User: Which surface of the target does this binder cover? The target is an RxLR effector protein from Phytophthora, and the binder is an 83-residue minibinder.

Target: MPIGKNDFIESKMVVKLFTSRNFKVWSNYATELNKKDPETAMFAALKDVFGEKNVATMIVLGKDSWSSNSVAKKLETAQFKSWYERGQRPDDVLKNMLGVNIREIKMYPREMKIWEDYTRYDLKRKIKY

Starting binder: MKKLSVEEALKLVEKIGKSKDDDEKIKLAEEIAASKDLEVLKAAVKRLKELRGNDFAYKTAIFILKPQLKIVLAELKEEEKEQ

The two are predicted to dock like this:
């Protein structure tokens, strides 16, 4: 039976990682070393290890479980902040980070959700100015 | 608790790749992290980066080990300043 996917991201393992004691230890360590924004530091560490596209998927999967939802939402905000500060527009994220053609977006419900949520984040900040 | 050797840590890394239990994979990585030994942590991370076939599990283990590796490195730099 083929495994088929070396980069396949298992939702149960994402939940277990985000709720692990060592993840909490990591979060505390990140706070001690970077007092400005520990969630941004944690997001950067995840991105360094897993790659940005994989982290976006992990955040979606983590949001689907009650036990990891709070961690995943904080990481989602850090990811949106990272995109926004780098000047990434929602369509840029969809095309360049998520690899989805907007004309095909309905075939990709996870990416569509990310695109919709980041669009809302982006509009909220621009409207307030 | 007995001091973990580099050879023992590498055997634990191989077990991560063979495990079918996600809890076991995380506990094995945490056991290696608990060594708090620079050479053990460096060797384990290096080996995990070399392995293929279960990349998400290996990346998860790397993520667990890297904070402890950074802590150990920071502690060694502070000891060097005392000399």
């Amino acid at each position: 039976m083929p495994i088929g996917k070396n980069d396949f991201i298992e939702s149960k393992m994402v939940v277990k990682l985000f709720t692990s004691r060592n993840f909490k230890v990591w979060s505390n360590y990140a706070t001690e070393l970077n007092k400005k924004d520990p969630e941004t530091a944690m997001f950067a560490a995840l991105k360094d290890v897993f790659g940005e596209k994989n982290v976006a998927t992990m955040i979606v999967l983590g949001k689907d479980s009650w036990s990891s939802n709070s961690v995943a939402k904080k990481l989602e905000t850090a990811q949106f902040k990272s995109w926004y500060e780098r000047g990434q527009r929602p369509d840029d994220v969809l095309k360049n980070m998520l690899g989805v053609n907007i004309r095909e977006i309905k075939m990709y419900p996870r990416e569509m959700k990310i695109w919709e949520d980041y669009t809302r984040y982006d509009l909220k900040r621009k409207i307030k100015y | 608790m007995k001091k973990l050797s580099v050879e023992e840590a590498l055997k634990l890394v191989e077990k991560i790749g063979k495990s079918k239990d996600d809890d076991e994979k995380i506990k094995l990585a945490e056991e290696i992290a608990a060594s708090k030994d620079l050479e053990v942590l460096k060797a384990a991370v290096k080996r995990l980066k070399e392995l293929r076939g279960n990349d998400f599990a290996y990346k998860t283990a790397i993520f667990i080990l890297k904070p402890q590796l950074k802590i150990v490195l920071a502690e060694l730099k502070e000891e060097e300043k005392e000399q």

Model: It covers a largely hydrophobic, mostly helical face, chiefly with its fourth helix. Binder F56 rests against target I9, M13, V14, F50 and M58, while binder F63 sits among target L17, F23, A45, L46, V49 and F50. Farther along, binder P67 meets target W26 and binder I71 meets target Y29. Salt bridges join binder D23 to target K16 and binder K66 to target D48. All structures and changes in binding described here are computed, not measured.

User: The starting binder is our working design. If we make F56M+K59V+F63I in it, do we lose affinity?

Model: Yes, predicted affinity falls sharply. Before the mutations, all three binder positions touch target F50; afterward, the binder cannot be placed reliably. Losing two aromatic rings plausibly leaves hydrophobic surface poorly covered, but this trial cannot separate the three effects.

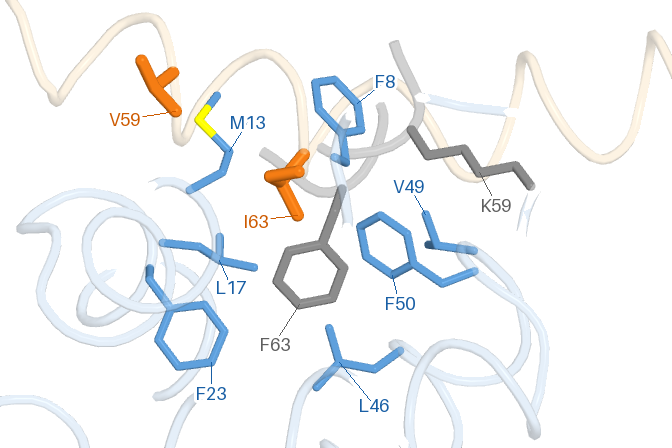
Binder F63I and K59V near target L17, F23, V49 and F50, with old side chains gray, new ones orange and target residues blue. In every panel, a dashed line is a polar contact in that particular model; the text counts only contacts that most of the models share.

User: Claim: the D22L+T60I+P67F variant and the working design bind about equally. True or false?

Model: True, about equally in the prediction. Binder L22 keeps the contact with target M13 and removes a negative charge near target E10. Binder I60 reaches target M13 and F50 as well as L17, and binder F67 adds target A45 to W26. The extra contacts bring no clear benefit, so the mutations are not kept.

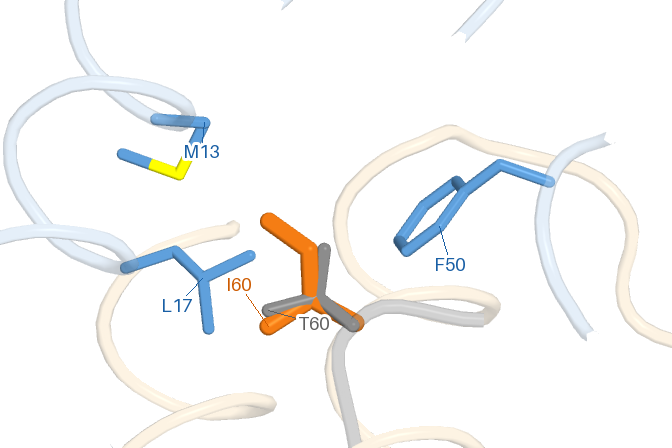
Binder T60I beside target M13, L17 and F50.

User: Is the binder worse after D22K+N54S+K59L than the working design is?

Model: Yes, it is predicted to bind much worse. Originally, binder D22 touches target M13, binder K59 lies against target F50, and binder N54 has no consistent partner. A lysine near target E10 looks attractive on charge alone, but the variant has no trustworthy bound arrangement, so its contacts cannot explain the loss.

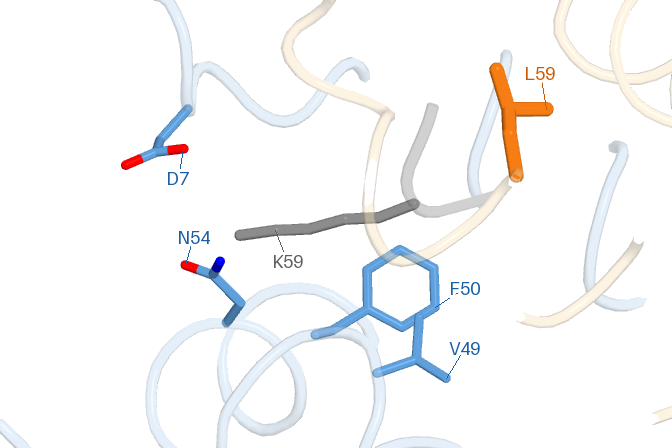
Binder K59L, overlaid on the earlier pose, with target D7, V49 and F50.

User: Is binding diminished in the F56V+F63L+I71V variant?

Model: Yes, modelled binding is greatly diminished. Each mutation shrinks a binder side chain that touches the target: the two phenylalanines around target F50, and the isoleucine on target Y29. No dependable complex emerges. Staying hydrophobic is apparently not enough when this much volume goes.

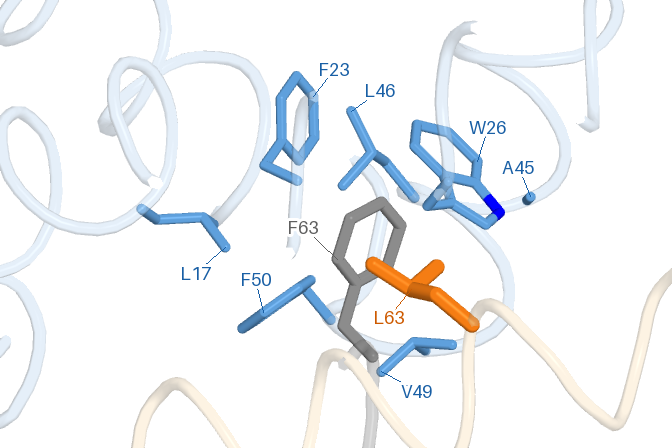
Binder F63L among target L17, F23, L46 and F50.

User: If we make E30T+F63Y+K70I, do we lose affinity?

Model: Yes, a large loss is predicted. In the working design, binder E30 only grazes target S20 and N22, and binder K70 grazes target Y29. The variant's placement is uncertain. One suspect is tyrosine's hydroxyl, which would enter the nonpolar pocket holding binder F63, though this trial does not isolate it.

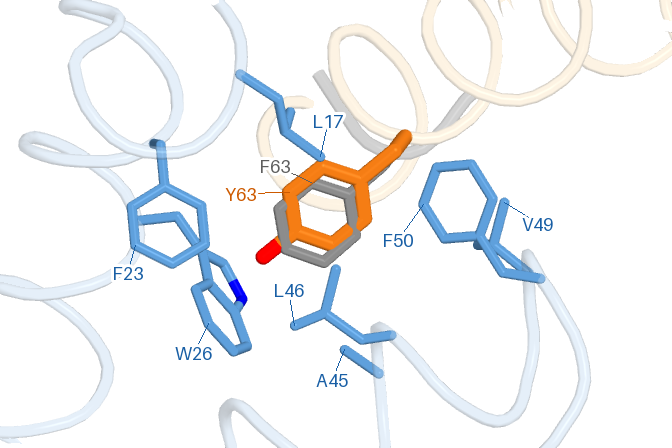
Binder F63Y with target L17, F23, A45 and V49.

User: True or false: D22M+G53Q+F63L binds about as well as the working design.

Model: False; its computed binding is far weaker, with no reliable docking position. Beforehand, binder D22 touches target M13 and binder G53 has no lasting contact. F63L again replaces the ring in the pocket, although losing a loop glycine could also strain the binder.

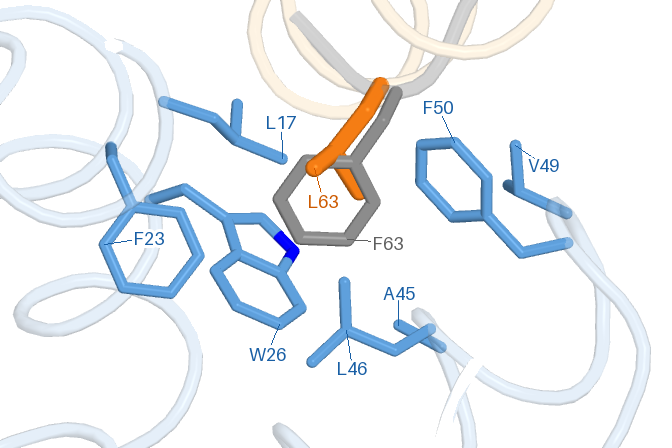
Binder F63L beside target F23, W26, L46 and V49.

User: Does K59E+F63Y+K70F make a worse binder than the working design?

Model: Yes, it is expected to bind far worse. The mutations reverse a binder charge beside target F50, add a hydroxyl at the pocket and put a ring near target Y29. The new contacts are too uncertain to assign blame.

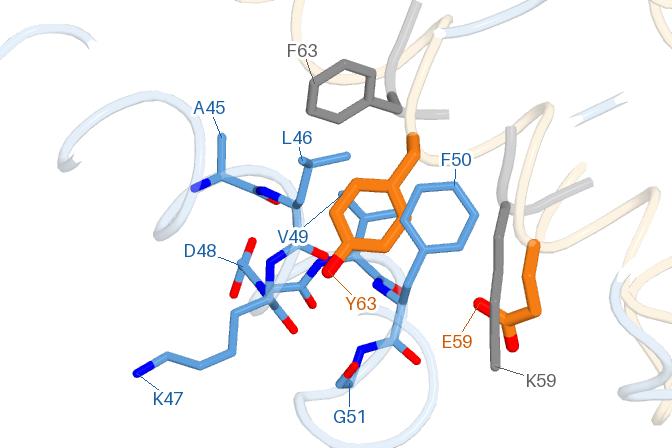
Binder F63Y and K59E, overlaid on the earlier pose, with target L46, D48, V49 and F50.

User: Is binding diminished with D22E+F63L+K70R?

Model: Yes, severely, according to the prediction. Binder L63 still touches target L17, A45, L46 and V49, but loses target F23 and F50. Binder E22 only brushes target M13, while binder R70 gains a backbone hydrogen bond with target Y29. Leucine seems too small to span the pocket, which would fit the other trials containing it, though it never appears alone.

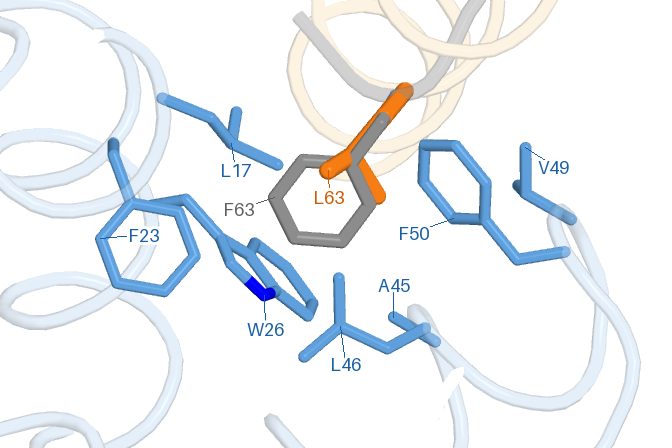
Binder F63L with target L17, F23, A45 and F50.

User: If we make D23P+K59M+I62M, does affinity drop?

Model: Yes, computed affinity drops steeply. The mutations remove binder D23's salt bridge to target K16 and alter the side chains lying on target F50 and V49. Proline might also disturb the binder's second helix, but without a credible pose the cause stays open. The working design is still the starting binder.

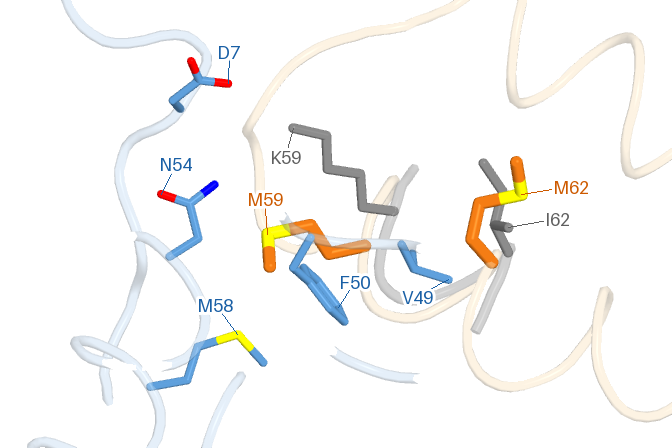
Binder K59M and I62M, overlaid on the earlier pose, near target D7, V49 and F50.

User: Claim: P67I and the working design bind about equally. True or false?

Model: False; the variant is predicted to bind far better. Where proline touches only target W26, binder I67 touches target N22, F23 and W26. Binder Q68 gains a hydrogen bond to target N22, and binder A57 and T60 gain contacts with target M13 and F50, respectively, although binder D23's salt bridge is lost. Isoleucine offers more nonpolar surface and restores the backbone NH that proline lacks, so both packing and helix geometry may contribute. The working design now carries P67I.

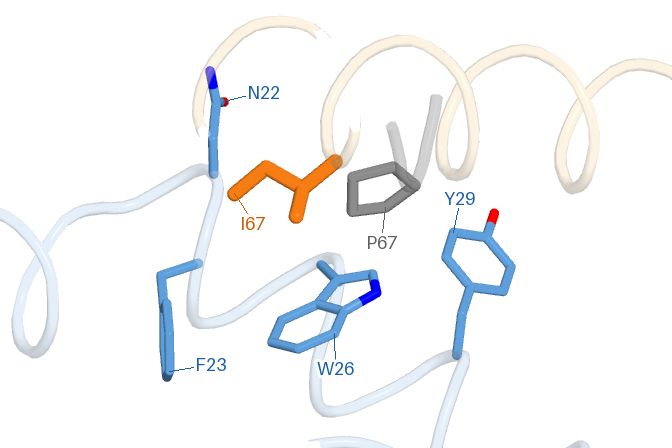
Binder P67I beside target N22, F23, W26 and Y29.

User: Is the binder worse after G53E+T60V+E80K than this new working design?

Model: No, modelled binding is about the same. Binder V60 touches target M13 and F50 just as the similarly shaped threonine does, suggesting that the hydroxyl is dispensable. Binder positions 53 and 80 have no persistent target contact before or after. These mutations are not carried forward.

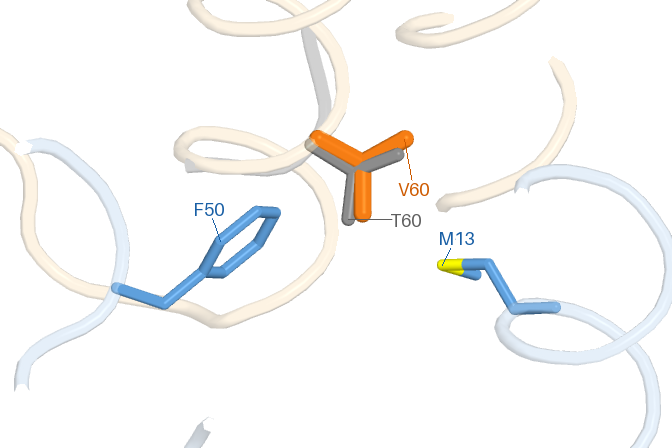
Binder T60V with target M13 and F50.

User: Is binding diminished in the I62L variant?

Model: No, it is predicted to be essentially unchanged. Either side chain rests on target V49, so this contact appears to tolerate different branching at the same size. The working design keeps I62.

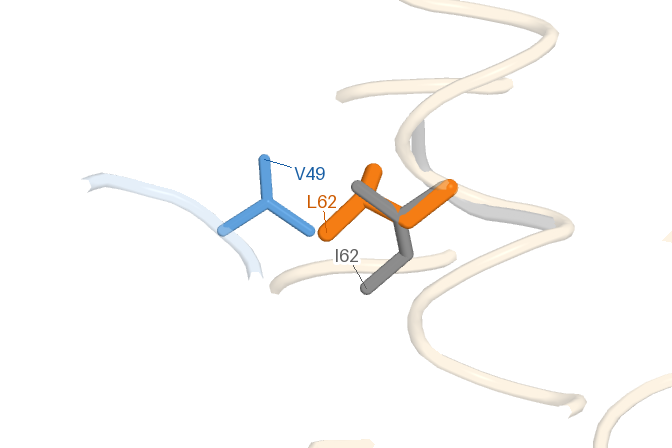
Binder I62L next to target V49.

User: If we make K59V+T60M+I71Y, do we lose affinity?

Model: Yes, expected affinity falls a long way. In the working design, binder K59 forms a salt bridge with target D7, which valine cannot make. Binder M60 adds target L17, but binder Y71 keeps only target V25 and Y29, losing N22 and W26. The binder shifts, and its Q68 hydrogen bond and A57 and I62 contacts disappear. Lost charge, added bulk or both could be responsible.

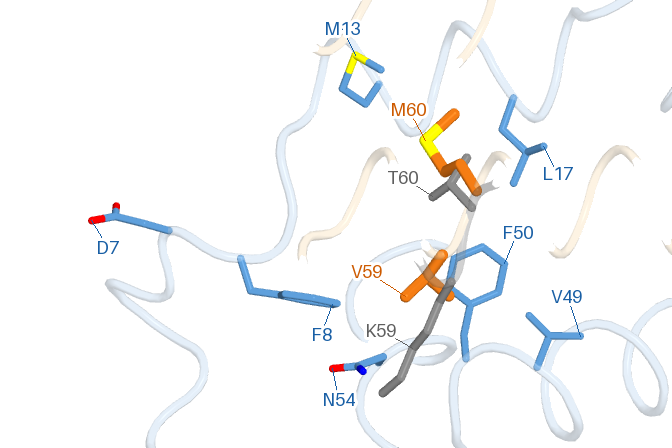
Binder K59V and T60M near target D7, M13, L17 and F50.

User: True or false: F63M alone binds about as well as the working design.

Model: False; predicted binding is much worse. Binder F63 touches target L17, F23, W26, A45, L46, V49 and F50, whereas methionine holds no stable contact and the binder sits differently. A flexible chain apparently cannot stand in for the broad, rigid ring.

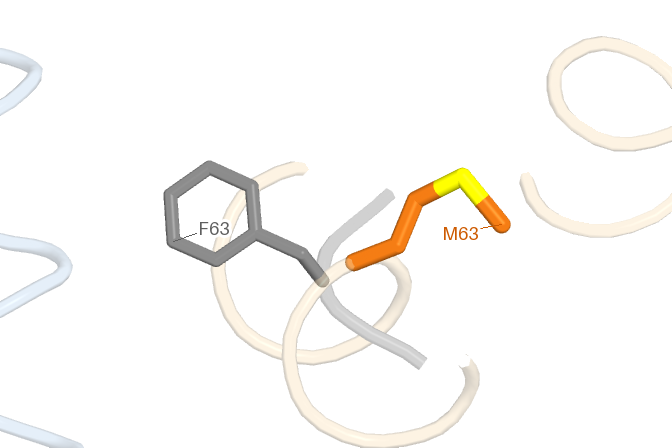
Binder F63M, with the old binder overlaid on the new pose and no target residue near enough to draw.

User: Is the binder worse after I62Q?

Model: Yes, its computed binding is far worse. The contact with target V49 is lost, and in a different pose binder Q62 touches target A41 and hydrogen bonds to its backbone. Since leucine is tolerated, the likely preference here is for a nonpolar partner to the target's valine.

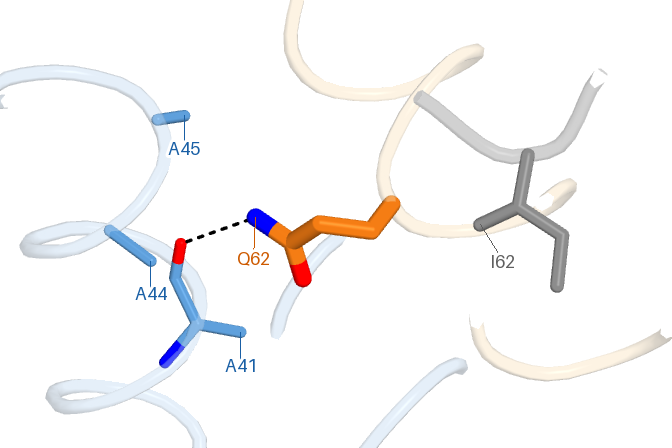
Binder I62Q near target A41, A44 and A45, with the old binder overlaid on the new pose.

User: Is binding diminished with F63Y on its own?

Model: Yes, it is greatly diminished in the prediction. The binder adopts another pose, with its Y63 making none of phenylalanine's pocket contacts. The only addition is a hydroxyl, suggesting that the pocket lacks either room or a polar partner for it.

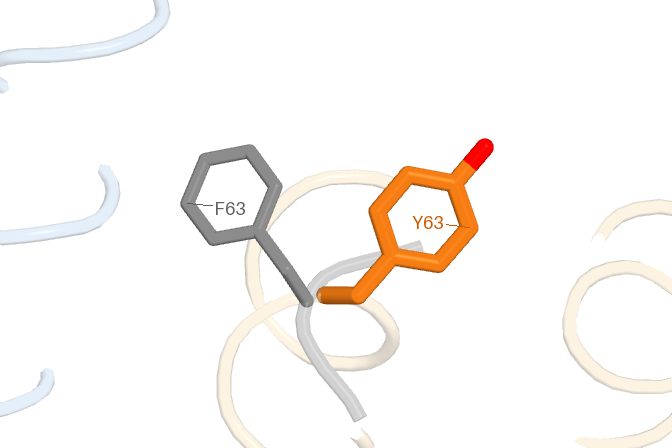
Binder F63Y, with the old binder overlaid on the new pose and no target residue within drawing range.

User: If we make K70F+A74M+E78K, do we lose affinity?

Model: No, we gain predicted affinity. Binder K70 touches target W26, whereas F70 also reaches target Y29 and L33. Binder M74 keeps alanine's contact with target Y29 and adds L33. Binder position 78 goes from no regular contact to brushing target Y29, which binder E75 now touches too. Wider hydrophobic coverage is a plausible reason, though no single mutation can take the credit. All three join the working design.

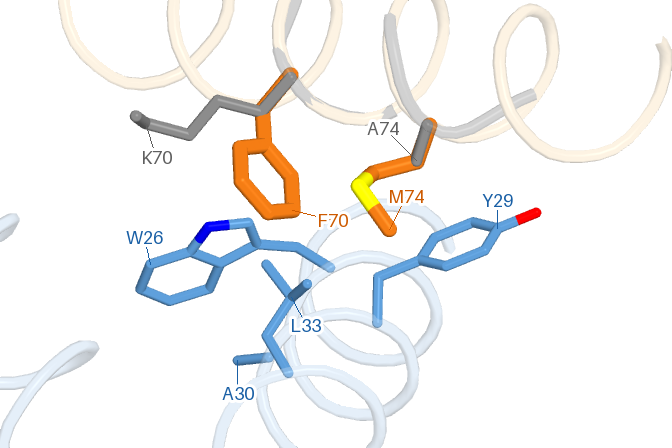
Binder K70F and A74M with target W26, Y29, A30 and L33.

User: Which design is best overall?

Model: The one carrying P67I+K70F+A74M+E78K. It is predicted to bind far better than the start, and its interface is modelled with confidence.

Final binder: MKKLSVEEALKLVEKIGKSKDDDEKIKLAEEIAASKDLEVLKAAVKRLKELRGNDFAYKTAIFILKIQLFIVLMELKKEEKEQ

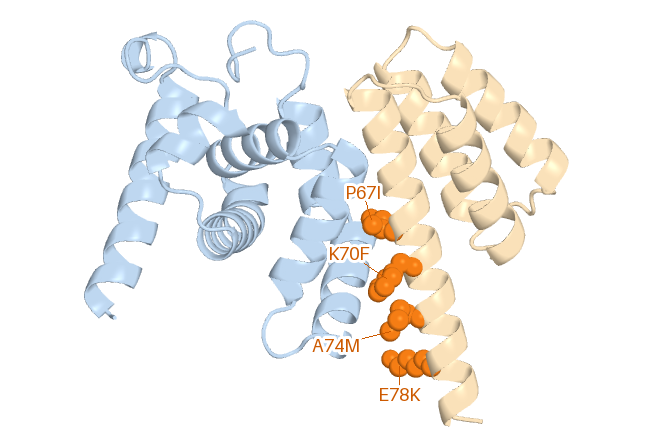
The whole final complex, with the target pale blue, the binder pale orange and side chains that differ from the start as orange spheres.

User: What does this target want from a binder?

Model: The predictions favor a helix with a long hydrophobic face, centered on binder F63 in the pocket lined by target L17, F23, L46 and F50. Methionine or tyrosine alone is very costly there, and every combination with leucine or isoleucine fares badly. Binder F56 and K59 look worth keeping beside target F50, although they change only alongside other positions.

At binder position 62, the predictions favor isoleucine or leucine against target V49 and disfavor glutamine. Binder position 60 appears to accept threonine, valine or isoleucine. At binder position 67, isoleucine is strongly favored over proline against target N22, F23 and W26. Beyond it, large nonpolar side chains, here binder F70, I71 and M74, suit the patch formed by target W26, Y29 and L33.

Polar contacts flank this face, pairing binder E30, K66, Q68 and E75 with target K16, D48, N22 and Y29, respectively, though their individual value is untested. The predictions favor extending the nonpolar packing, and argue against shrinking the central aromatic side chains or putting polar groups at binder positions 62 and 63.